# Side-chain replacements in a minibinder against a VRR-NUC domain-containing protein

The target is a VRR-NUC domain-containing protein.

Target sequence: MLERDIEAYLVKRCKEIGALCDKFTSPQRRSVPDRLITFGGRVLFVELKATGKKPTEAQVRDHERRRAAGAEVVWTDSKEGVDRLLERLQPGWYQRVDPEFKVVC

Starting minibinder: SRREREVVRFMRRIERLARGSEKSARRAMRELLRYFSSPENRRAAKRLLRRKGALPSILYALLIIASEGEVKNFRTVAKAVVRVLERQ

Here is the predicted structure of the unmutated complex.
Amino acid sequence: MLERDIEAYLVKRCKEIGALCDKFTSPQRRSVPDRLITFGGRVLFVELKATGKKPTEAQVRDHERRRAAGAEVVWTDSKEGVDRLLERLQPGWYQRVDPEFKVVC
Amino acid sequence: SRREREVVRFMRRIERLARGSEKSARRAMRELLRYFSSPENRRAAKRLLRRKGALPSILYALLIIASEGEVKNFRTVAKAVVRVLERQ
Repeated sequence: MLERDIEAYLVKRCKEIGALCDKFTSPQRRSVPDRLITFGGRVLFVELKATGKKPTEAQVRDHERRRAAGAEVVWTDSKEGVDRLLERLQPGWYQRVDPEFKVVC
Repeated sequence: SRREREVVRFMRRIERLARGSEKSARRAMRELLRYFSSPENRRAAKRLLRRKGALPSILYALLIIASEGEVKNFRTVAKAVVRVLERQ
């Protein structure tokens, strides 16, 4: 599945639950997360990848900087992963995030 | 507390500035970074966010966005922070 297919699914699901799903860019930085999700007093930076692809080394370093600063950053390569990260935004979102911050089923 | 009320007033002003011109939004970014350079102000904001059912990460996301100078996302997240702080 292409990255754009997974991103389109995220946008659709955010619209369904009333979450904002904005493209994220940074004037000062490259390799930043693709999307910024805002819902219910939560903000989540999300990187989307094609099926079986992982964040690049530059992306991992950027994600780590954002997490160290106190922000929430995750990534996924599947529609199932999108569903899981949106559960995290709602009450009762107890969901295991693996050690690499990949949202898994 | 008195500091928590000051944080709310400050954040309302920041959000108002963020909705203005790009120049006004960039002023809000600078003032936000200066205000929350104070550990006391950060602690008060975190206590208030927690009491309102939110995570401190929303504040840190706002600070990161301000430090990077991205105006559109700054406006969005600043609005979200104020809505949390104004919950009953």

All structures and binding effects described here come from a computer model, not from measurement.

## 1. Asn73Pro

The first step replaces Asn73, which lies in the binder's fifth helix against the target's Phe24 and Leu36. The variant is a far poorer predicted binder and is dropped. The model cannot place it reliably on the target. Proline lacks both a side-chain amide and a backbone NH, so it may disturb the contact and the helix together.

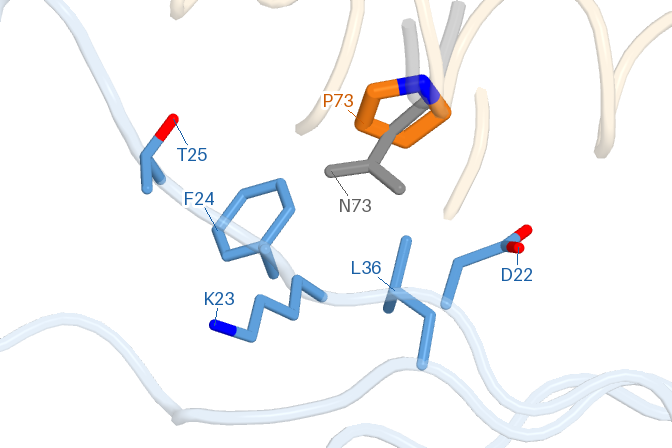
Asn73Pro near target Phe24 and Leu36, with the old side chain in gray, the new one in orange and target residues in blue. Here and below, any dashes link polar atoms that lie close in one sampled model; a bond that most other predictions lack is treated as absent in the text.

## 2. Thr76Tyr

Thr76, in the same helix, only grazes the target's Leu20, Asp22 and Thr38. Tyrosine is strongly disfavored by the calculation, and threonine stays. The ring does make fuller contact with Leu20 and Asp22, so the contacts alone do not explain the loss.

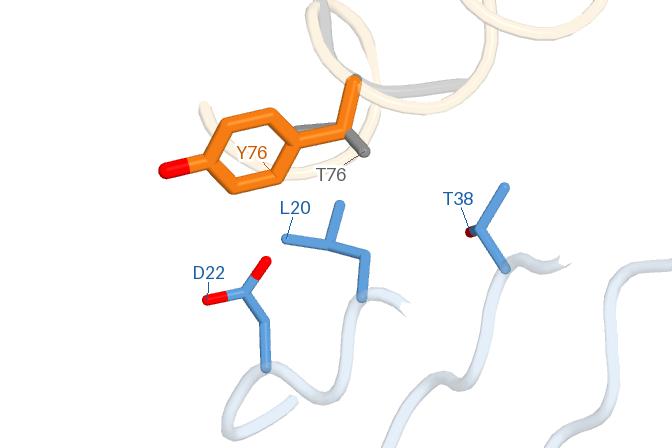
Thr76Tyr beside target Leu20, Asp22 and Thr38.

## 3. Ile58Tyr

Ile58, in the binder's fourth helix, rests against the target's Gly41 and Val43. With tyrosine the design is markedly inferior by the score and is set aside. No dependable binding arrangement emerges, perhaps because a broad, rigid ring does not fit this close to the target's backbone.

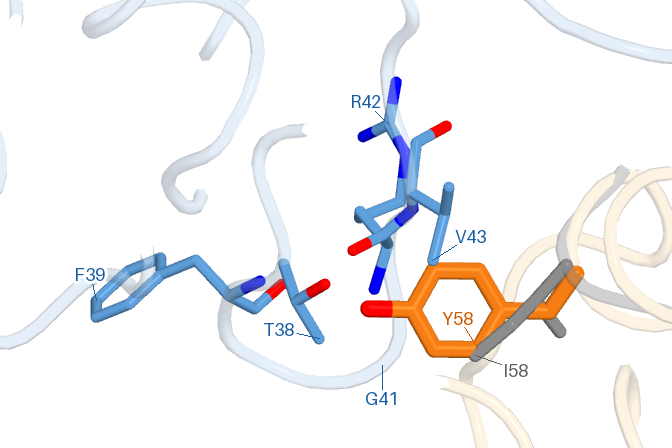
Ile58Tyr laid onto the earlier design's pose, near target Gly41 and Val43.

## 4. Glu15Leu

Glu15 belongs to the binder's first helix and has no lasting contact with the target. The replacement is predicted to be beneficial, and the variant becomes the best design so far. Leucine makes no lasting contact either. Any benefit is presumably indirect, perhaps through stabilizing the binder's own fold.

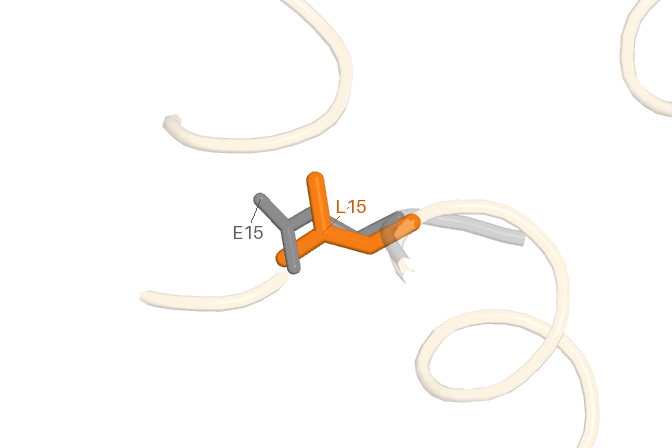
Glu15Leu, with no target residue close enough to be drawn.

## 5. Ile64Phe

Ile64, in the fourth helix, lies against Arg66 and Ala69 of a target helix. The calculation heavily disfavors phenylalanine, so isoleucine is kept. The variant's position on the target is uncertain. Both side chains are hydrophobic, which suggests that size or shape is the difficulty.

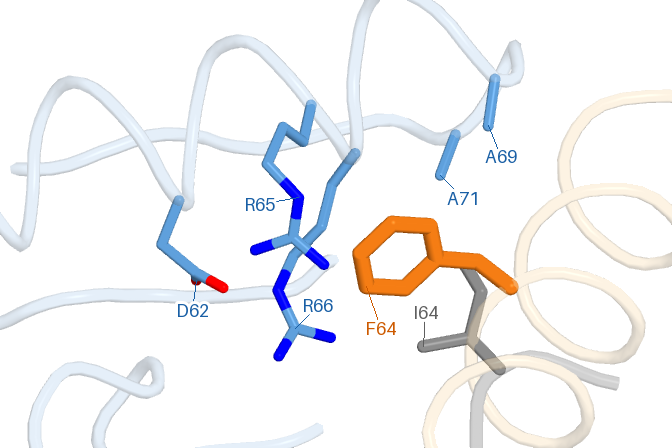
Ile64Phe with target Arg65, Arg66 and Ala69.

## 6. Glu68Ile

The binder's Glu68 forms salt bridges with the target's Arg29, Arg65 and Arg66 and a hydrogen bond with Ser26, although it also lies near the like-charged Asp62. Isoleucine is predicted to be severely deleterious and is not retained. The model finds no convincing complex. A hydrocarbon side chain cannot pair with the arginines, and losing that attraction is the likely cause.

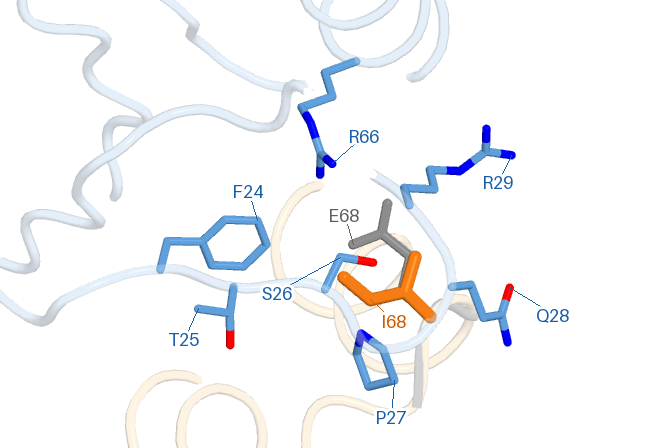
Glu68Ile laid onto the earlier design's pose, near target Ser26, Arg29 and Arg66.

## 7. Tyr60Lys

Tyr60, also in the fourth helix, covers the target's Ala69 and Gly70, where a helix gives way to a loop. The lysine variant is a much poorer predicted binder than the best design so far and is discarded. It has no well-defined placement. A positive charge may be unwelcome beside a target helix that carries Arg65 and Arg66.

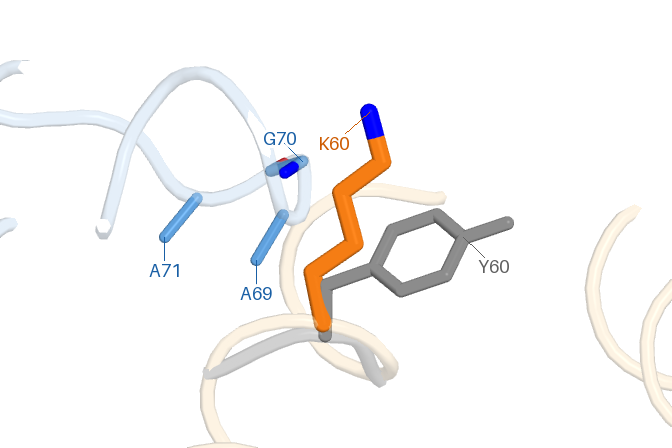
Tyr60Lys laid onto the earlier design's pose, beside target Ala69, Gly70 and Ala71.

## 8. Val84Leu

Val84, in the fifth helix, brushes the target's Gly40 and Gly41. Leucine is inferior by the score, and valine remains. Leu84 settles against Gly41, while the binder's Ile58 loses its contact there. The binder's Leu55 gains a backbone hydrogen bond to Gly41, and its Ile65 reaches target Leu36, but these gains may not repay the displacement of Ile58.

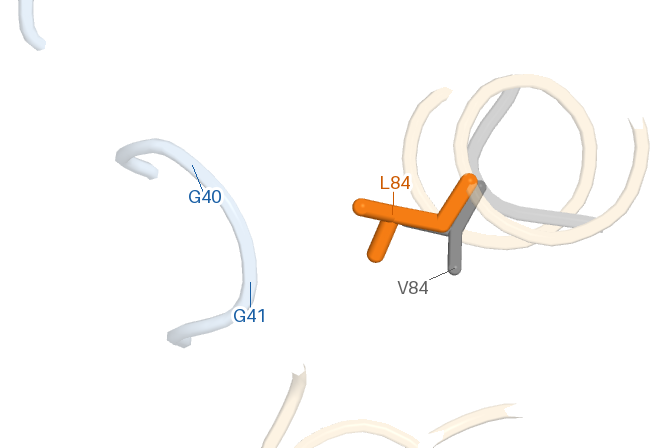
Val84Leu next to target Gly40 and Gly41.

## 9. Ile58Met

This step returns to the binder's Ile58, in contact with target Gly41 and Val43. Methionine gives a better predicted binder and joins Leu15 in the best design so far. It keeps those contacts, and the binder's Leu55 gains a backbone hydrogen bond to Gly41. A flexible, unbranched chain probably adapts to this surface better than isoleucine and much better than tyrosine, letting the backbones meet.

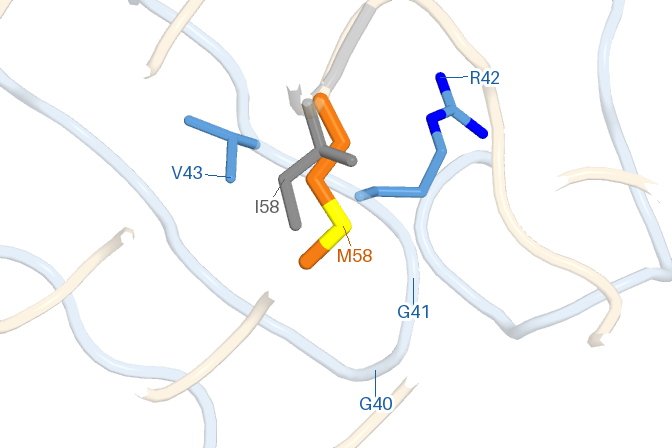
Ile58Met with target Gly40, Gly41, Arg42 and Val43.

## 10. Glu70Ala

Glu70, in the loop between the binder's fourth and fifth helices, leans on the target's Pro27. The calculation favors alanine, which is carried forward with Leu15 and Met58.

Ala70 only skims target Phe24, Thr25 and Pro27. However, the binder's Asn73 now hydrogen-bonds to the backbone of Lys23 and Thr25, and its Ile65 meets Leu36. Removing a long, charged side chain seems to let the neighbors seat more closely.

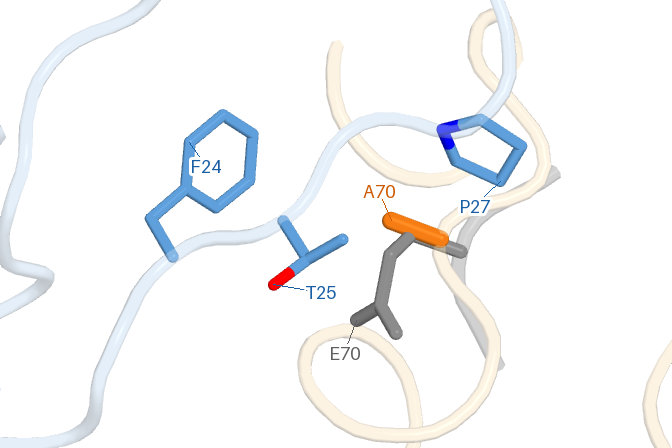
Glu70Ala beside target Phe24, Thr25 and Pro27.

## 11. Ala70Asp

The binder's new Ala70, in light contact with target Phe24, Thr25 and Pro27, is next replaced by aspartate. The predicted effect is strongly deleterious, so alanine stays.

Asp70 touches the same residues just as lightly, and the binder's Ala61 gains contact with target Phe45. But Glu68 loses its hydrogen bond to target Ser26, while Asn73 loses both its bond to target Lys23 and its contact with Phe24. Since both acids fare worse than alanine, an unpaired negative charge probably suits this site poorly.

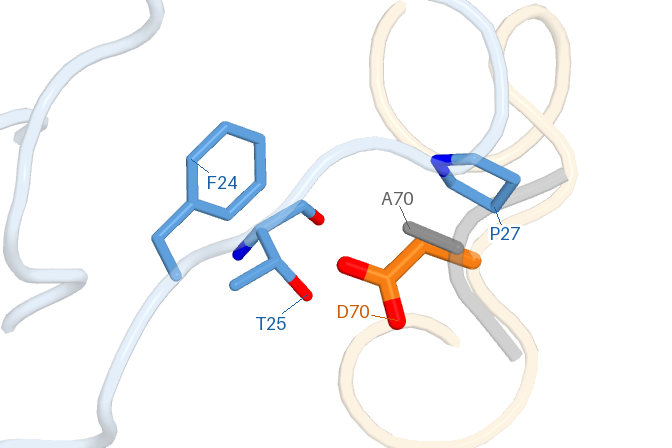
Ala70Asp beside target Phe24, Thr25 and Pro27.

## 12. Tyr60Ser

The binder's Tyr60, lying over target Ala69 and Gly70, is shortened to serine. The change is predicted to be neutral, and the best design so far keeps tyrosine. Ser60 still touches Gly70 and hydrogen-bonds to the backbone of Ala69, which may offset the lost ring. The earlier result with lysine is therefore unlikely to reflect a need for an aromatic residue.

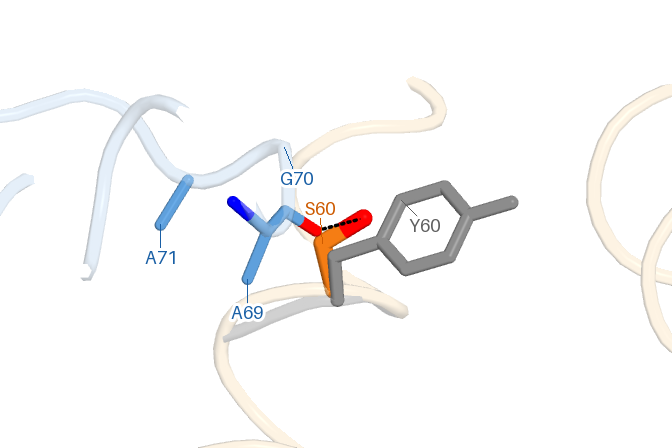
Tyr60Ser near target Ala69, Gly70 and Ala71.

## 13. Tyr60Ile

Isoleucine now takes the place of the same tyrosine over target Ala69 and Gly70. The score is about level, and tyrosine again stays.

Ile60 extends the contact to target Ala71, and the binder's Glu68 lies more closely against Ser26. Meanwhile the binder's Ser57, Ile64 and Ile65 lose packing with target Glu72, Ala69 and Phe45, respectively. Gains and losses appear to cancel.

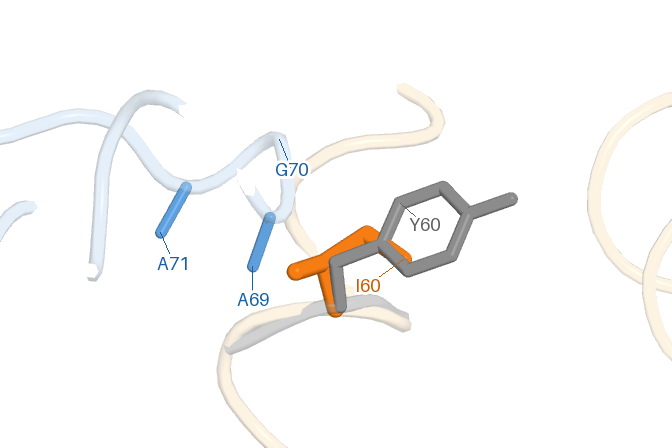
Tyr60Ile near target Ala69, Gly70 and Ala71.

## 14. Arg87Leu

Arg87, near the binder's C terminus, has only glancing contact with the target's Gly40 and Gly41. Leucine is neither favored nor disfavored by the calculation and is not adopted. It makes no persistent contact, which suggests that the arginine contributes little at this stage.

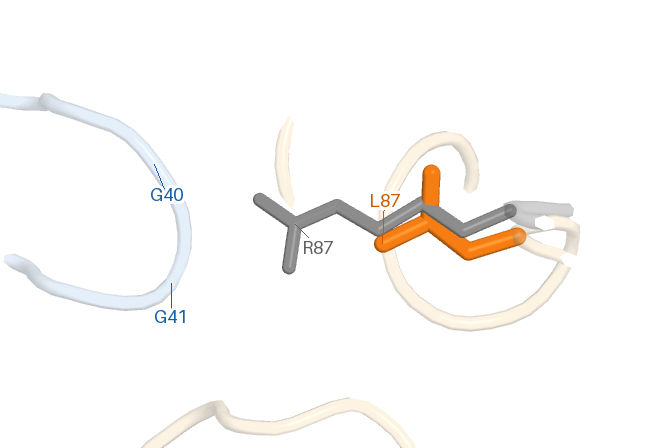
Arg87Leu near target Gly40 and Gly41.

## 15. Leu55Arg

Leu55, in the loop before the binder's fourth helix, lies against the target's Arg42 and makes a backbone-to-backbone hydrogen bond with Gly41. The arginine variant is a comparable predicted binder, so leucine is retained. Arg55 preserves both interactions and adds a salt bridge to target Glu72, but repulsion from Arg42 may cancel that gain.

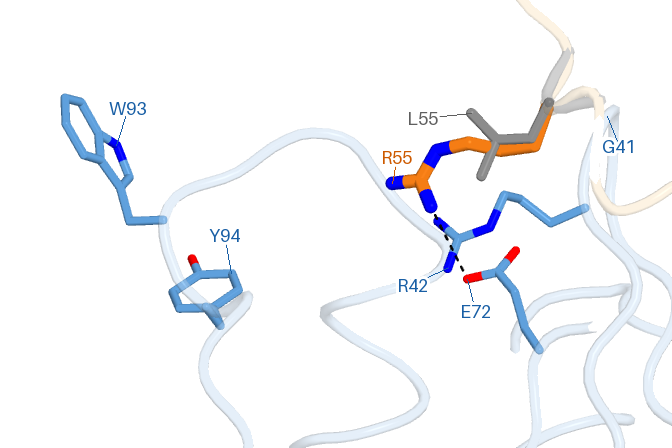
Leu55Arg with target Gly41, Arg42 and Glu72.

## 16. Glu68Arg

The binder's Glu68 now pairs with target Arg65 and Arg66, hydrogen-bonds to Ser26 and rests against Arg29, with Asp62 nearby. Reversing its charge makes the design far inferior by the score, and glutamate is kept. The model yields no trustworthy complex. Arginine would face a cluster of like charges, and together with the isoleucine result this points to a need for the carboxylate.

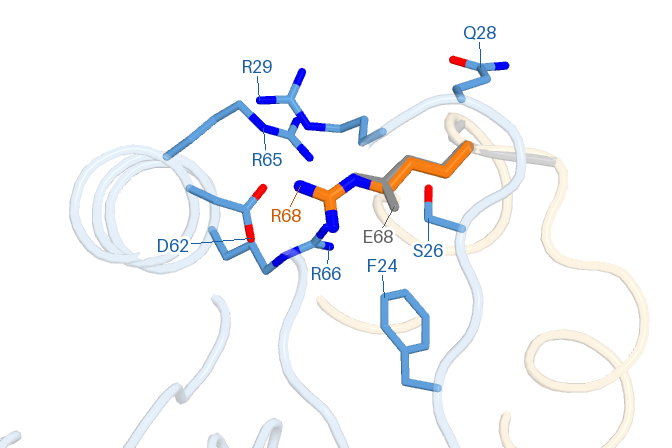
Glu68Arg laid onto the earlier design's pose, among target Arg29, Asp62, Arg65 and Arg66.

## 17. Leu55Asn

The binder's Leu55, which touches target Arg42 and bonds to Gly41 through its backbone, is replaced by asparagine. Predicted binding is essentially unchanged, and leucine stays. Asn55 keeps both interactions, though the binder's Ser67 loses a backbone hydrogen bond to target Gln28. With leucine, arginine and asparagine performing alike, the backbone probably matters more here than the side chain.

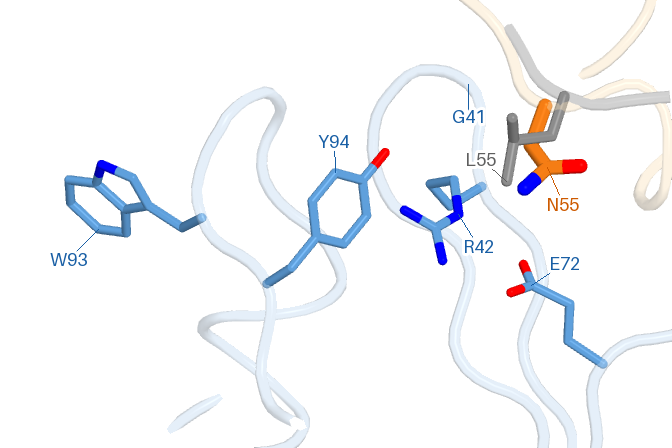
Leu55Asn with target Gly41, Arg42 and Glu72.

## 18. Gly69Phe

Gly69, in the binder loop just after Glu68, makes faint contact with the target's Pro27 and Gln28. Phenylalanine is sharply disfavored by the calculation and is left out. The variant cannot be docked with any certainty. Glycine permits backbone angles that other residues resist, so the replacement may distort the loop that positions Glu68.

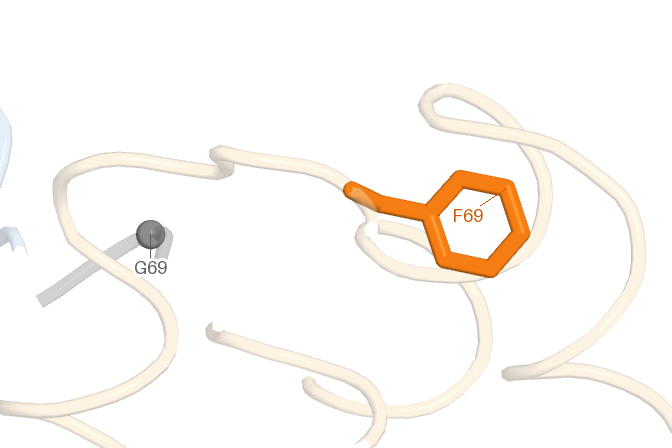
Gly69Phe laid onto the earlier design's pose, with no target residue close enough to be drawn.

## What the predictions favor

The best design overall is Glu15Leu/Ile58Met/Glu70Ala. It is a far better predicted binder than the starting design, and its interface is modelled with confidence.

Final sequence: SRREREVVRFMRRILRLARGSEKSARRAMRELLRYFSSPENRRAAKRLLRRKGALPSMLYALLIIASEGAVKNFRTVAKAVVRVLERQ

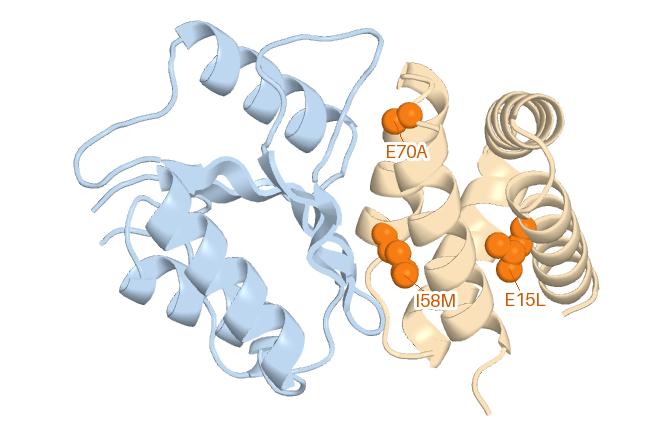
The final complex, with the target in pale blue, the binder in pale orange and the side chains that differ from the start as orange spheres.

The binder's fourth helix carries most of the modelled interface. The predictions favor glutamate at 68, facing the target's Arg29, Arg65 and Arg66, and a flexible hydrophobic methionine at 58, against Gly41 and Val43. They prefer isoleucine to phenylalanine at 64, beside target Arg66 and Ala69. The binder's Ala61 and Val77 meet target Val43, Ile65 meets Leu36 and Phe45, and Ser57 hydrogen-bonds to Glu72, although these positions are not varied.

In the following loop and helix, the calculation favors glycine at 69, a small uncharged residue at 70, and asparagine at 73, whose amide can bond to the backbone of target Lys23 and Thr25. Leucine at 15 helps from outside the interface. Positions 55 and 87 tolerate the replacements tried, and 60 accepts tyrosine, serine or isoleucine.

The predictions argue against aromatic rings at 58, 64, 69 and 76, proline at 73, lysine at 60, an acid at 70, leucine at 84 and loss of the negative charge at 68. On this target they favor modestly sized side chains that leave the salt bridges intact and let the binder reach the target's backbone.